# Mutating a minibinder against a metal-sensitive transcriptional repressor

The target is a metal-sensitive transcriptional repressor from the Terrabacteria group, or possibly one domain of it.

Target sequence: MNEHHHHAHENTKLIINRLSRAIGHLESVKKMVEDGRECSEILIQIAAVKSAVNNIGKLILQDHISHCIVNAVETGDKKVLDDLNRAIDQFIK

Starting binder: SRRRELEEMARRMRRLAEEMGDEDLRELYEMFVKIYNAADDDEAAQRLAEALYRAFMEVVERRRRRR

Predicted complex (target, then binder):
Amino acid sequence: MNEHHHHAHENTKLIINRLSRAIGHLESVKKMVEDGRECSEILIQIAAVKSAVNNIGKLILQDHISHCIVNAVETGDKKVLDDLNRAIDQFIK
Amino acid sequence: SRRRELEEMARRMRRLAEEMGDEDLRELYEMFVKIYNAADDDEAAQRLAEALYRAFMEVVERRRRRR
């Protein structure tokens, strides 16, 4: 429990920092819409935010795999494996 | 190359899952294949695949050490 908390805490800072950047970027895109910028410009920025958020999801998955999946397999926790498989489908393509 | 390295990982995982007849290893291998197929030029996906490979190999090691 404490070991998992420590690892999540360090990756938590990285994840939060990346989330903060994505939030700021999305706020900038909102202002572009308010200012009447061209749709093609806005769509380029939306795609960049979408990609950044998807990569944050992959980072969270990587952390989960590194810290949790071996124990889940060894204890027969099929729900963890099923949840991981579903998450891969969400964030990979 | 990174693609070739991931291909070697996939082949080794498949062989080990088959040799050991292990359903958990087979499931982890199938997850790896999903990620590997999407990993071209996606460094985050490549790191995810590598983490899964390491977890797979740890399960192999633990199951081989059983008395």
């Amino acid at each position: 429990m404490n070991e998992h908390h420590h690892h999540a805490h360090e990756n938590t800072k990285l994840i939060i920092n990346r989330l903060s950047r994505a939030i700021g970027h999305l706020e900038s895109v909102k202002k572009m819409v308010e200012d009447g910028r061209e749709c093609s410009e806005i769509l380029i920025q939306i795609a960049a935010v979408k990609s950044a958020v998807n990569n944050i999801g992959k980072l969270i998955l990587q952390d989960h795999i590194s810290h949790c999946i071996v124990n889940a397999v060894e204890t027969g926790d099929k729900k963890v494996l099923d949840d991981l498989n579903r998450a891969i489908d969400q964030f990979i393509k | 190359s990174r693609r070739r390295e991931l291909e070697e990982m996939a082949r080794r995982m498949r062989r080990l899952a088959e040799e050991m007849g292990d359903e958990d290893l087979r499931e982890l291998y199938e997850m790896f294949v999903k990620i590997y197929n999407a990993a071209d030029d996606d460094e985050a996906a490549q790191r995810l695949a590598e983490a899964l490979y390491r977890a797979f190999m740890e399960v192999v090691e633990r199951r081989r050490r059983r008395r």

All structures and binding effects described here are computed, not measured.

## Trial 1: M to T at position 31, K to Y at 34, I to A at 35

The starting binder is the first parent, the best design so far. In its second helix, M31 packs against target L81, L84, N85 and I88. Binder K34 hydrogen-bonds to N85 and forms a salt bridge with D89, and both K34 and I35 touch I88.

Relative to the parent, these mutations make the predicted interaction much weaker. No reliable pose emerges. Shrinking two hydrophobic side chains while removing a charge pair probably strips away too much.

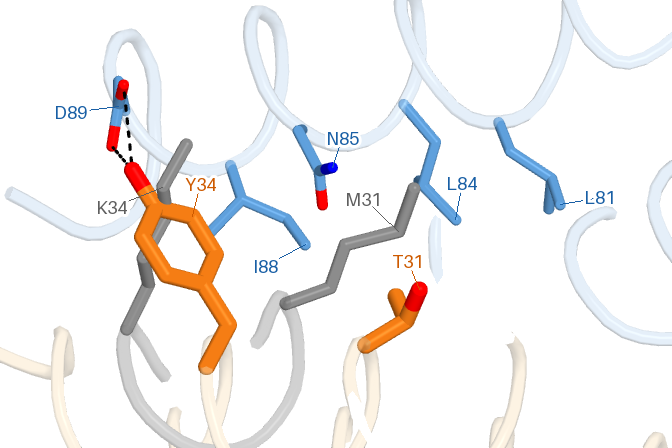
Binder K to Y at 34 and M to T at 31 beside target L81, L84, N85, I88 and D89, with old side chains gray, new ones orange and target residues blue. Only one of the repeated predictions is pictured each time, with dashes for its possible hydrogen bonds; the text counts only contacts that most of the models share.

## Trial 2: M to W at position 31, R to N at 63

Binder M31 lies against the target's L81–I88 patch, while R63, in the third helix, pairs with target E74.

Judged against the parent, the variant's predicted hold is far looser, and its placement is uncertain. The rigid ring may not fit where flexible methionine does, and asparagine cannot form a salt bridge.

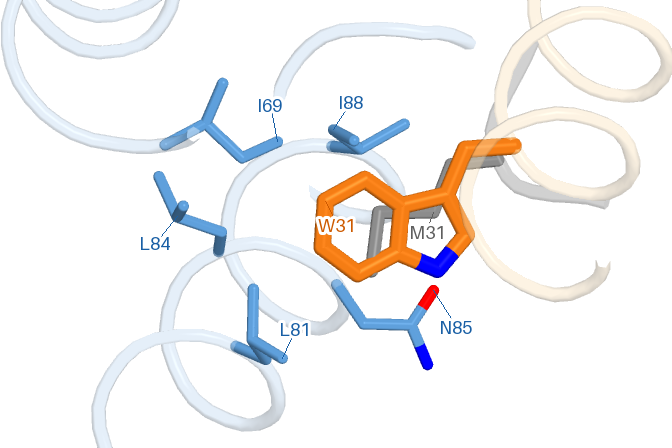
Binder M to W at 31, with target I69, L81, L84, N85 and I88.

## Trial 3: D to N at position 24, A to G at 38, A to M at 55

Binder D24 touches target V73 and pairs with K78. A38 grazes target I92 and K93, and A55 grazes I65, I69 and V70.

The mutations appear to impair predicted binding. Binder M55 packs against target I65, S66, I69 and V70, and N24 gains L81, but the salt bridges to K78 and E74 disappear. The added packing may not repay those losses, and glycine may destabilize the second helix.

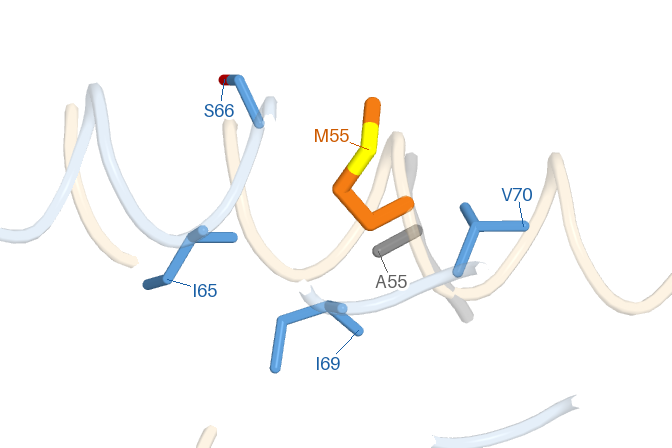
Binder A to M at 55, with target I65, S66, I69 and V70.

## Trial 4: K to M at position 34, A to N at 44

Binder K34 makes polar contacts with target N85 and D89. A44, early in the third helix, rests against target K58.

This variant may well bind much less avidly, and the prediction settles on no dependable pose. Methionine has roughly lysine's reach without its charged tip, while asparagine may crowd a spot suited to alanine.

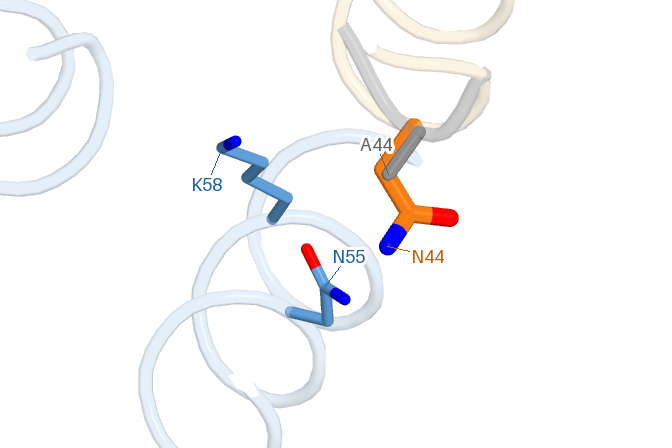
Binder A to N at 44, laid onto the parent's pose, with target N55 and K58.

## Trial 5: I to M at position 35, A to E at 38, L to E at 48

Binder I35 touches target I88, A38 skims I92 and K93, and L48 packs against L61, Q62, I65 and I92.

The mutations make the predicted interaction far weaker than the parent's, leaving the pose unresolved. Burying a carboxylate among the hydrophobic neighbors of position 48 is a plausible cause, though it is not tested alone.

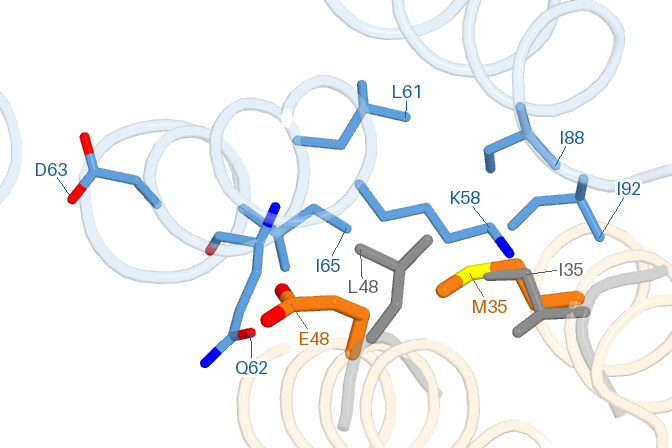
Binder L to E at 48 and I to M at 35, laid onto the parent's pose, with target K58, L61, Q62, I65, I88 and I92.

## Trial 6: R to S at position 47, L to I at 48, R to K at 63

Binder R47 sits near the like-charged target R18, L48 occupies the L61–I65 patch, and R63 pairs with target E74.

The modelled hold is neither firmer nor looser than the parent's. Binder I48 packs against target K58 and Q62, K63 loses the salt bridge, and L28 and A55 gain contact with target I69. Relieved repulsion and new packing may offset the lost contacts.

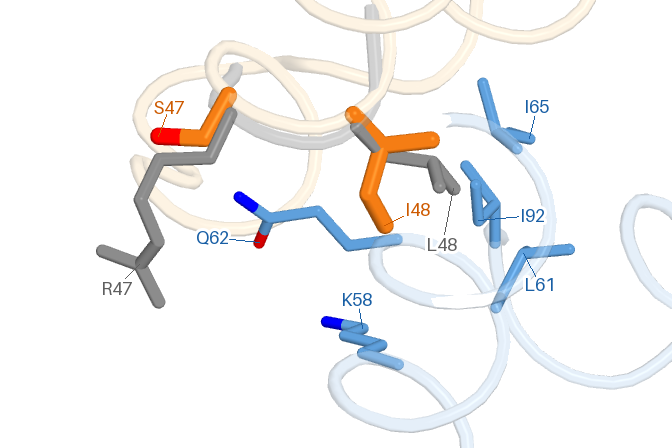
Binder L to I at 48 and R to S at 47, with target K58, L61, Q62, I65 and I92.

## Trial 7: A to T at position 45, L to I at 48

Binder A45 only brushes target K58 and I92, while L48 contacts L61, Q62, I65 and I92.

The pair appears to improve predicted binding and becomes the new parent. Binder T45 hydrogen-bonds to target K58 and packs against I92, while I48 contacts K58, L61 and Q62. Threonine's hydroxyl and methyl groups seem suited to this mixed polar and hydrophobic spot, although neither mutation is isolated.

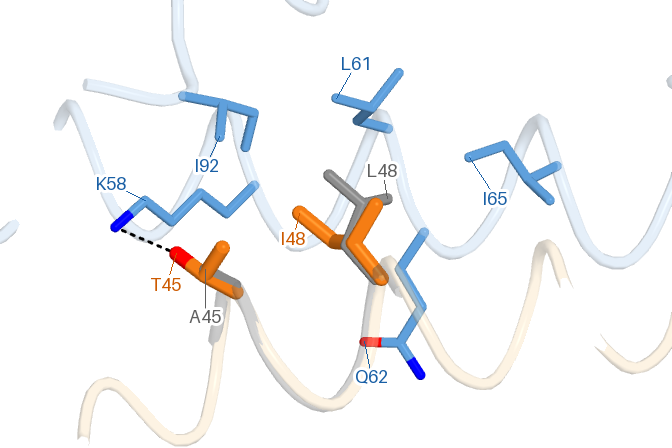
Binder L to I at 48 and A to T at 45, with target K58, L61, Q62, I65 and I92.

## Trial 8: M to K at position 31, R to E at 47, I to E at 48

Binder M31 covers the target's L81–I88 patch, R47 grazes Q62, and I48 contacts K58, L61 and Q62.

With these mutations, the binder is expected to bind far less avidly, and no trustworthy pose is found. Charges at two packing positions would probably be costly to shield from water.

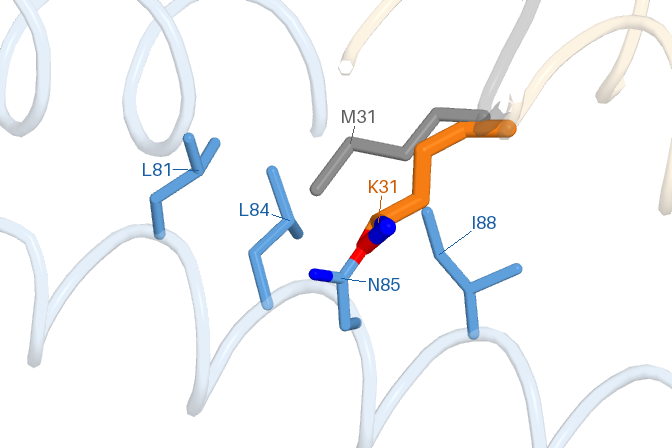
Binder M to K at 31, with target L81, L84, N85 and I88.

## Trial 9: E to F at position 27, L to M at 52

Binder E27, in the second helix, touches target L81 and lies near the like-charged D82. L52, in the third, packs against target I65.

Relative to the parent, the pair makes the predicted interaction much weaker, with no clear placement. The parent's contacts do not explain this, since both replacements could pack against hydrophobic neighbors.

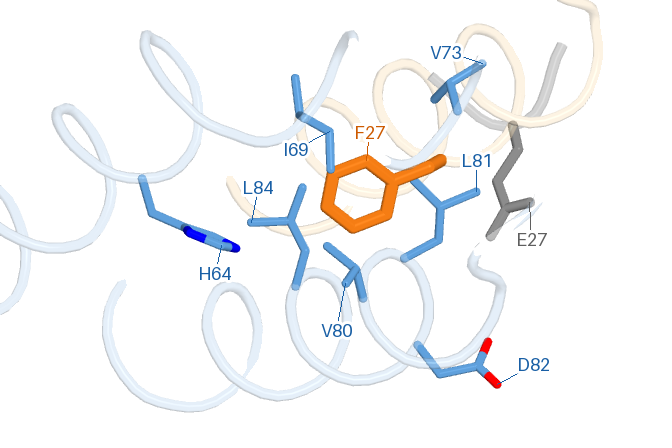
Binder E to F at 27, laid onto the parent's pose, with target I69, V73, V80, L81, D82 and L84.

## Trial 10: I to E at position 35, D to Y at 42, A to D at 44

Binder I35 touches target I88. D42, in a loop, forms a salt bridge with target K58, which A44 also touches.

The variant's computed hold is far looser than the parent's, and its pose is doubtful. It places a charge against hydrophobic I88 and removes the loop's salt bridge, for which D44 seemingly cannot compensate.

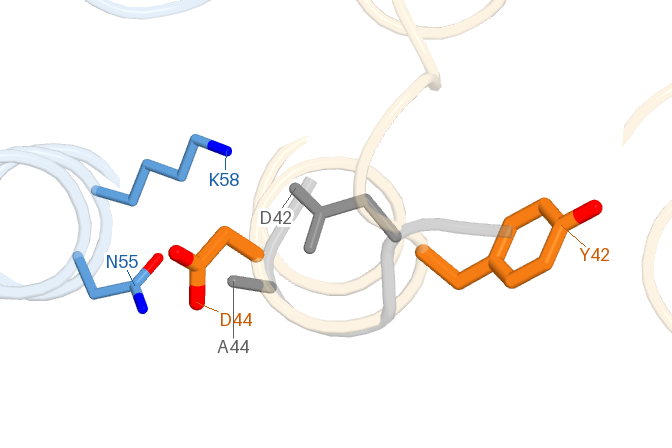
Binder A to D at 44 and D to Y at 42, laid onto the parent's pose, with target N55 and K58.

## Trial 11: K to L at position 34, A to M at 44

Binder K34 engages target N85, I88 and D89, and A44 rests against target K58.

These mutations appear to impair predicted binding severely. Binder M44 reaches target K58 and L59, but L34 makes no lasting contact and E27 loses target L81. The extra packing probably cannot replace lysine's hydrogen bond and salt bridge.

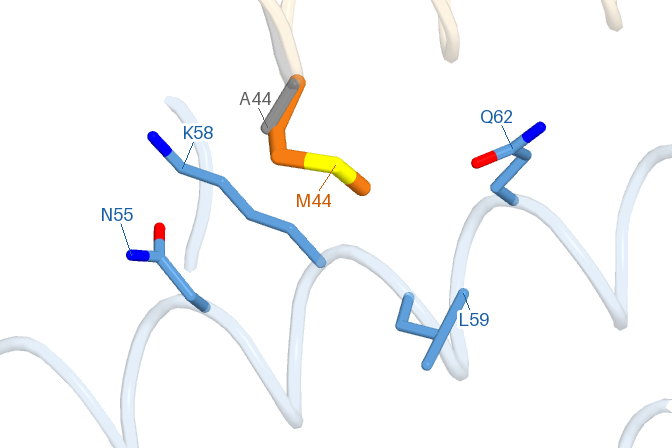
Binder A to M at 44, with target N55, K58, L59 and Q62.

## Trial 12: I to F at position 35, I to E at 48, A to V at 55

Binder I35 touches target I88, I48 contacts K58, L61 and Q62, and A55 skims I65 and V70.

The variant may well bind much less avidly, and the model cannot place it with confidence. Glutamate at 48 is again a suspect, though added bulk at 35 or 55 could contribute.

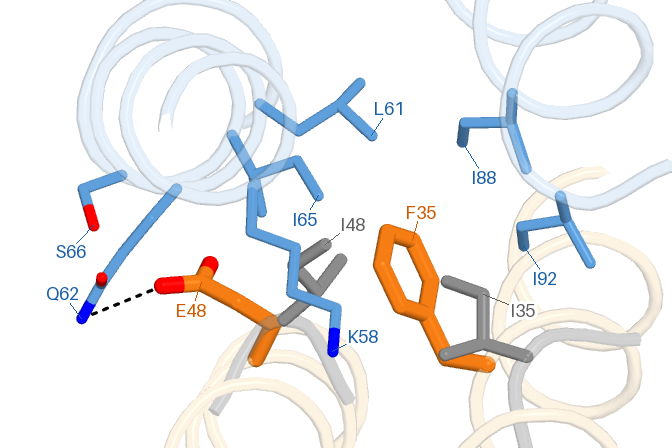
Binder I to E at 48 and I to F at 35, with target K58, L61, Q62, I65, I88 and I92.

## Trial 13: E to F at position 27, L to M at 52, E to K at 58

Binder E27 touches target L81 near D82, L52 packs against I65, and E58, in the third helix, touches V70.

Relative to the parent, the mutations make the predicted interaction stronger, and all three are carried forward. Binder F27 packs against target L81 and N85, while M31 gives up L81. M52 keeps target I65, and the binder's new K58 keeps V70.

Only E to K at position 58 separates this variant from trial 9, so it makes the difference in this background. Lysine may suit the nearby acidic target E74, but no new salt bridge appears, so the reason remains uncertain.

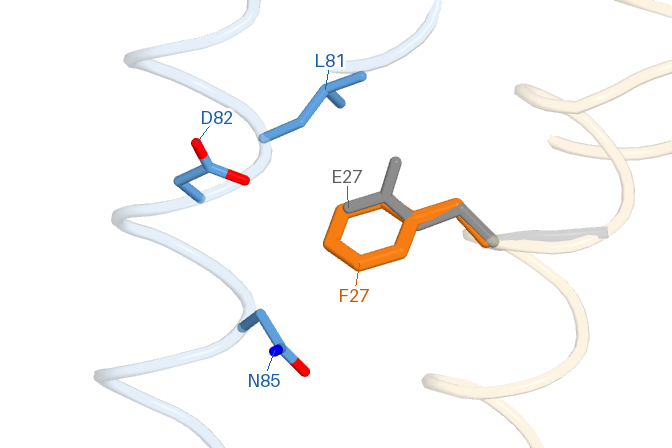
Binder E to F at 27, with target L81, D82 and N85.

## Trial 14: I to S at position 48, V to A at 59

Binder I48 contacts target K58, L61 and Q62, and V59 packs against V70 and V73.

Judged against the parent, the predicted hold is much looser, with no convincing pose. Both replacements are smaller and probably leave gaps at two separate points along the third helix.

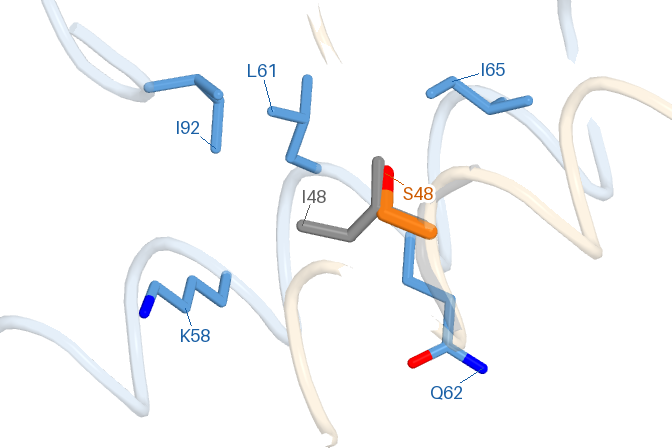
Binder I to S at 48, laid onto the parent's pose, with target K58, L61, Q62, I65 and I92.

## Trial 15: A to R at position 10, F to Y at 32, R to A at 65

These binder residues lie in the first, second and third helices, respectively, and none steadily touches the target.

The mutations appear to have essentially no effect on predicted binding, and the parent stays. The new side chains also remain clear of the target, which probably explains the tolerance.

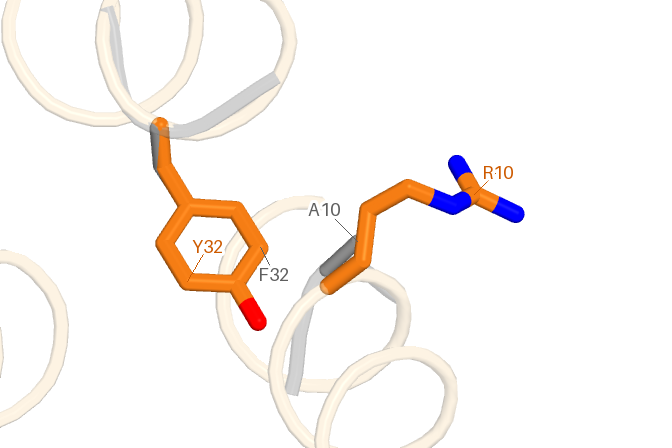
Binder A to R at 10 and F to Y at 32, with no target residue close enough to draw.

## Trial 16: Q to F at position 46, R to Q at 67

Neither binder Q46, in the third helix, nor the terminal R67 makes a persistent target contact.

With these mutations, the binder is expected to bind less avidly and does not replace the parent. Neither new residue engages the target, and binder R47 gains packing against target Q62, so the contacts do not explain the decline.

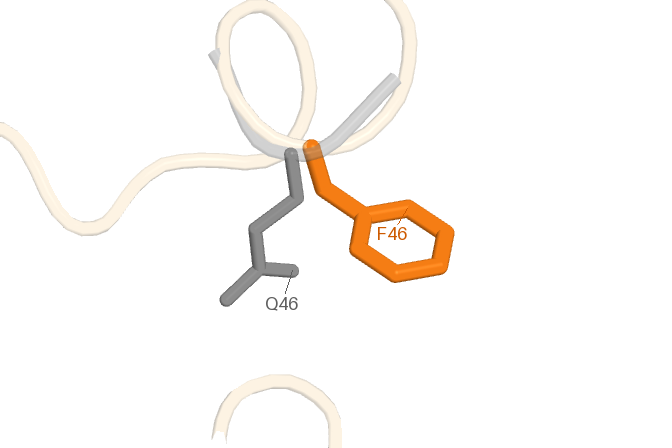
Binder Q to F at 46, with no target residue close enough to draw.

## The resulting design

The best design comes from trial 13. It carries E to F at position 27, A to T at 45, L to I at 48, L to M at 52 and E to K at 58. It is predicted to bind far better than the starting binder, with a confidently modelled interface.

Final sequence: SRRRELEEMARRMRRLAEEMGDEDLRFLYEMFVKIYNAADDDEATQRIAEAMYRAFMKVVERRRRRR

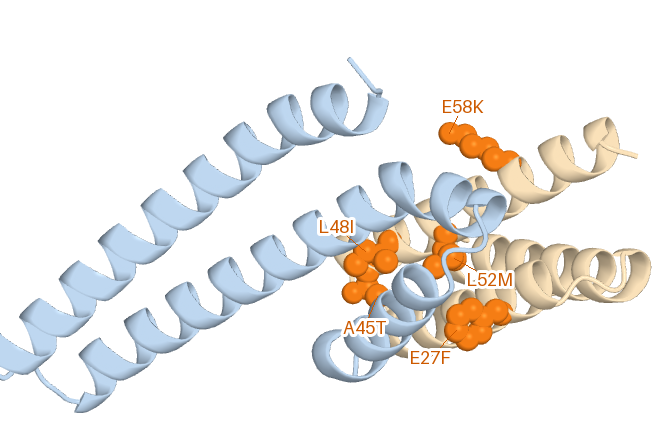
The final complex, with the target pale blue, the binder pale orange and side chains that differ from the start as orange spheres.

## What this target wants from a binder

The predictions favor two helices laying hydrophobic side chains along the target. In the binder's second helix, F27, M31 and I35 cover target L81, L84, N85 and I88. In the third, isoleucine or leucine at 48 meets target L61 and Q62, M52 meets I65, and V59 meets V70 and V73.

Around this core, they favor matched polar partners: binder K34 for target N85 and D89, binder D42 and T45 for target K58, and binder R63 for target E74. Alongside F27 and M52, lysine is preferred to glutamate at binder position 58.

The predictions argue against charges at binder positions 31, 35 and 48, shrinking the hydrophobic core, replacing K34, and enlarging A44. Because every trial combines mutations, these preferences are inferences and may depend on the surrounding sequence.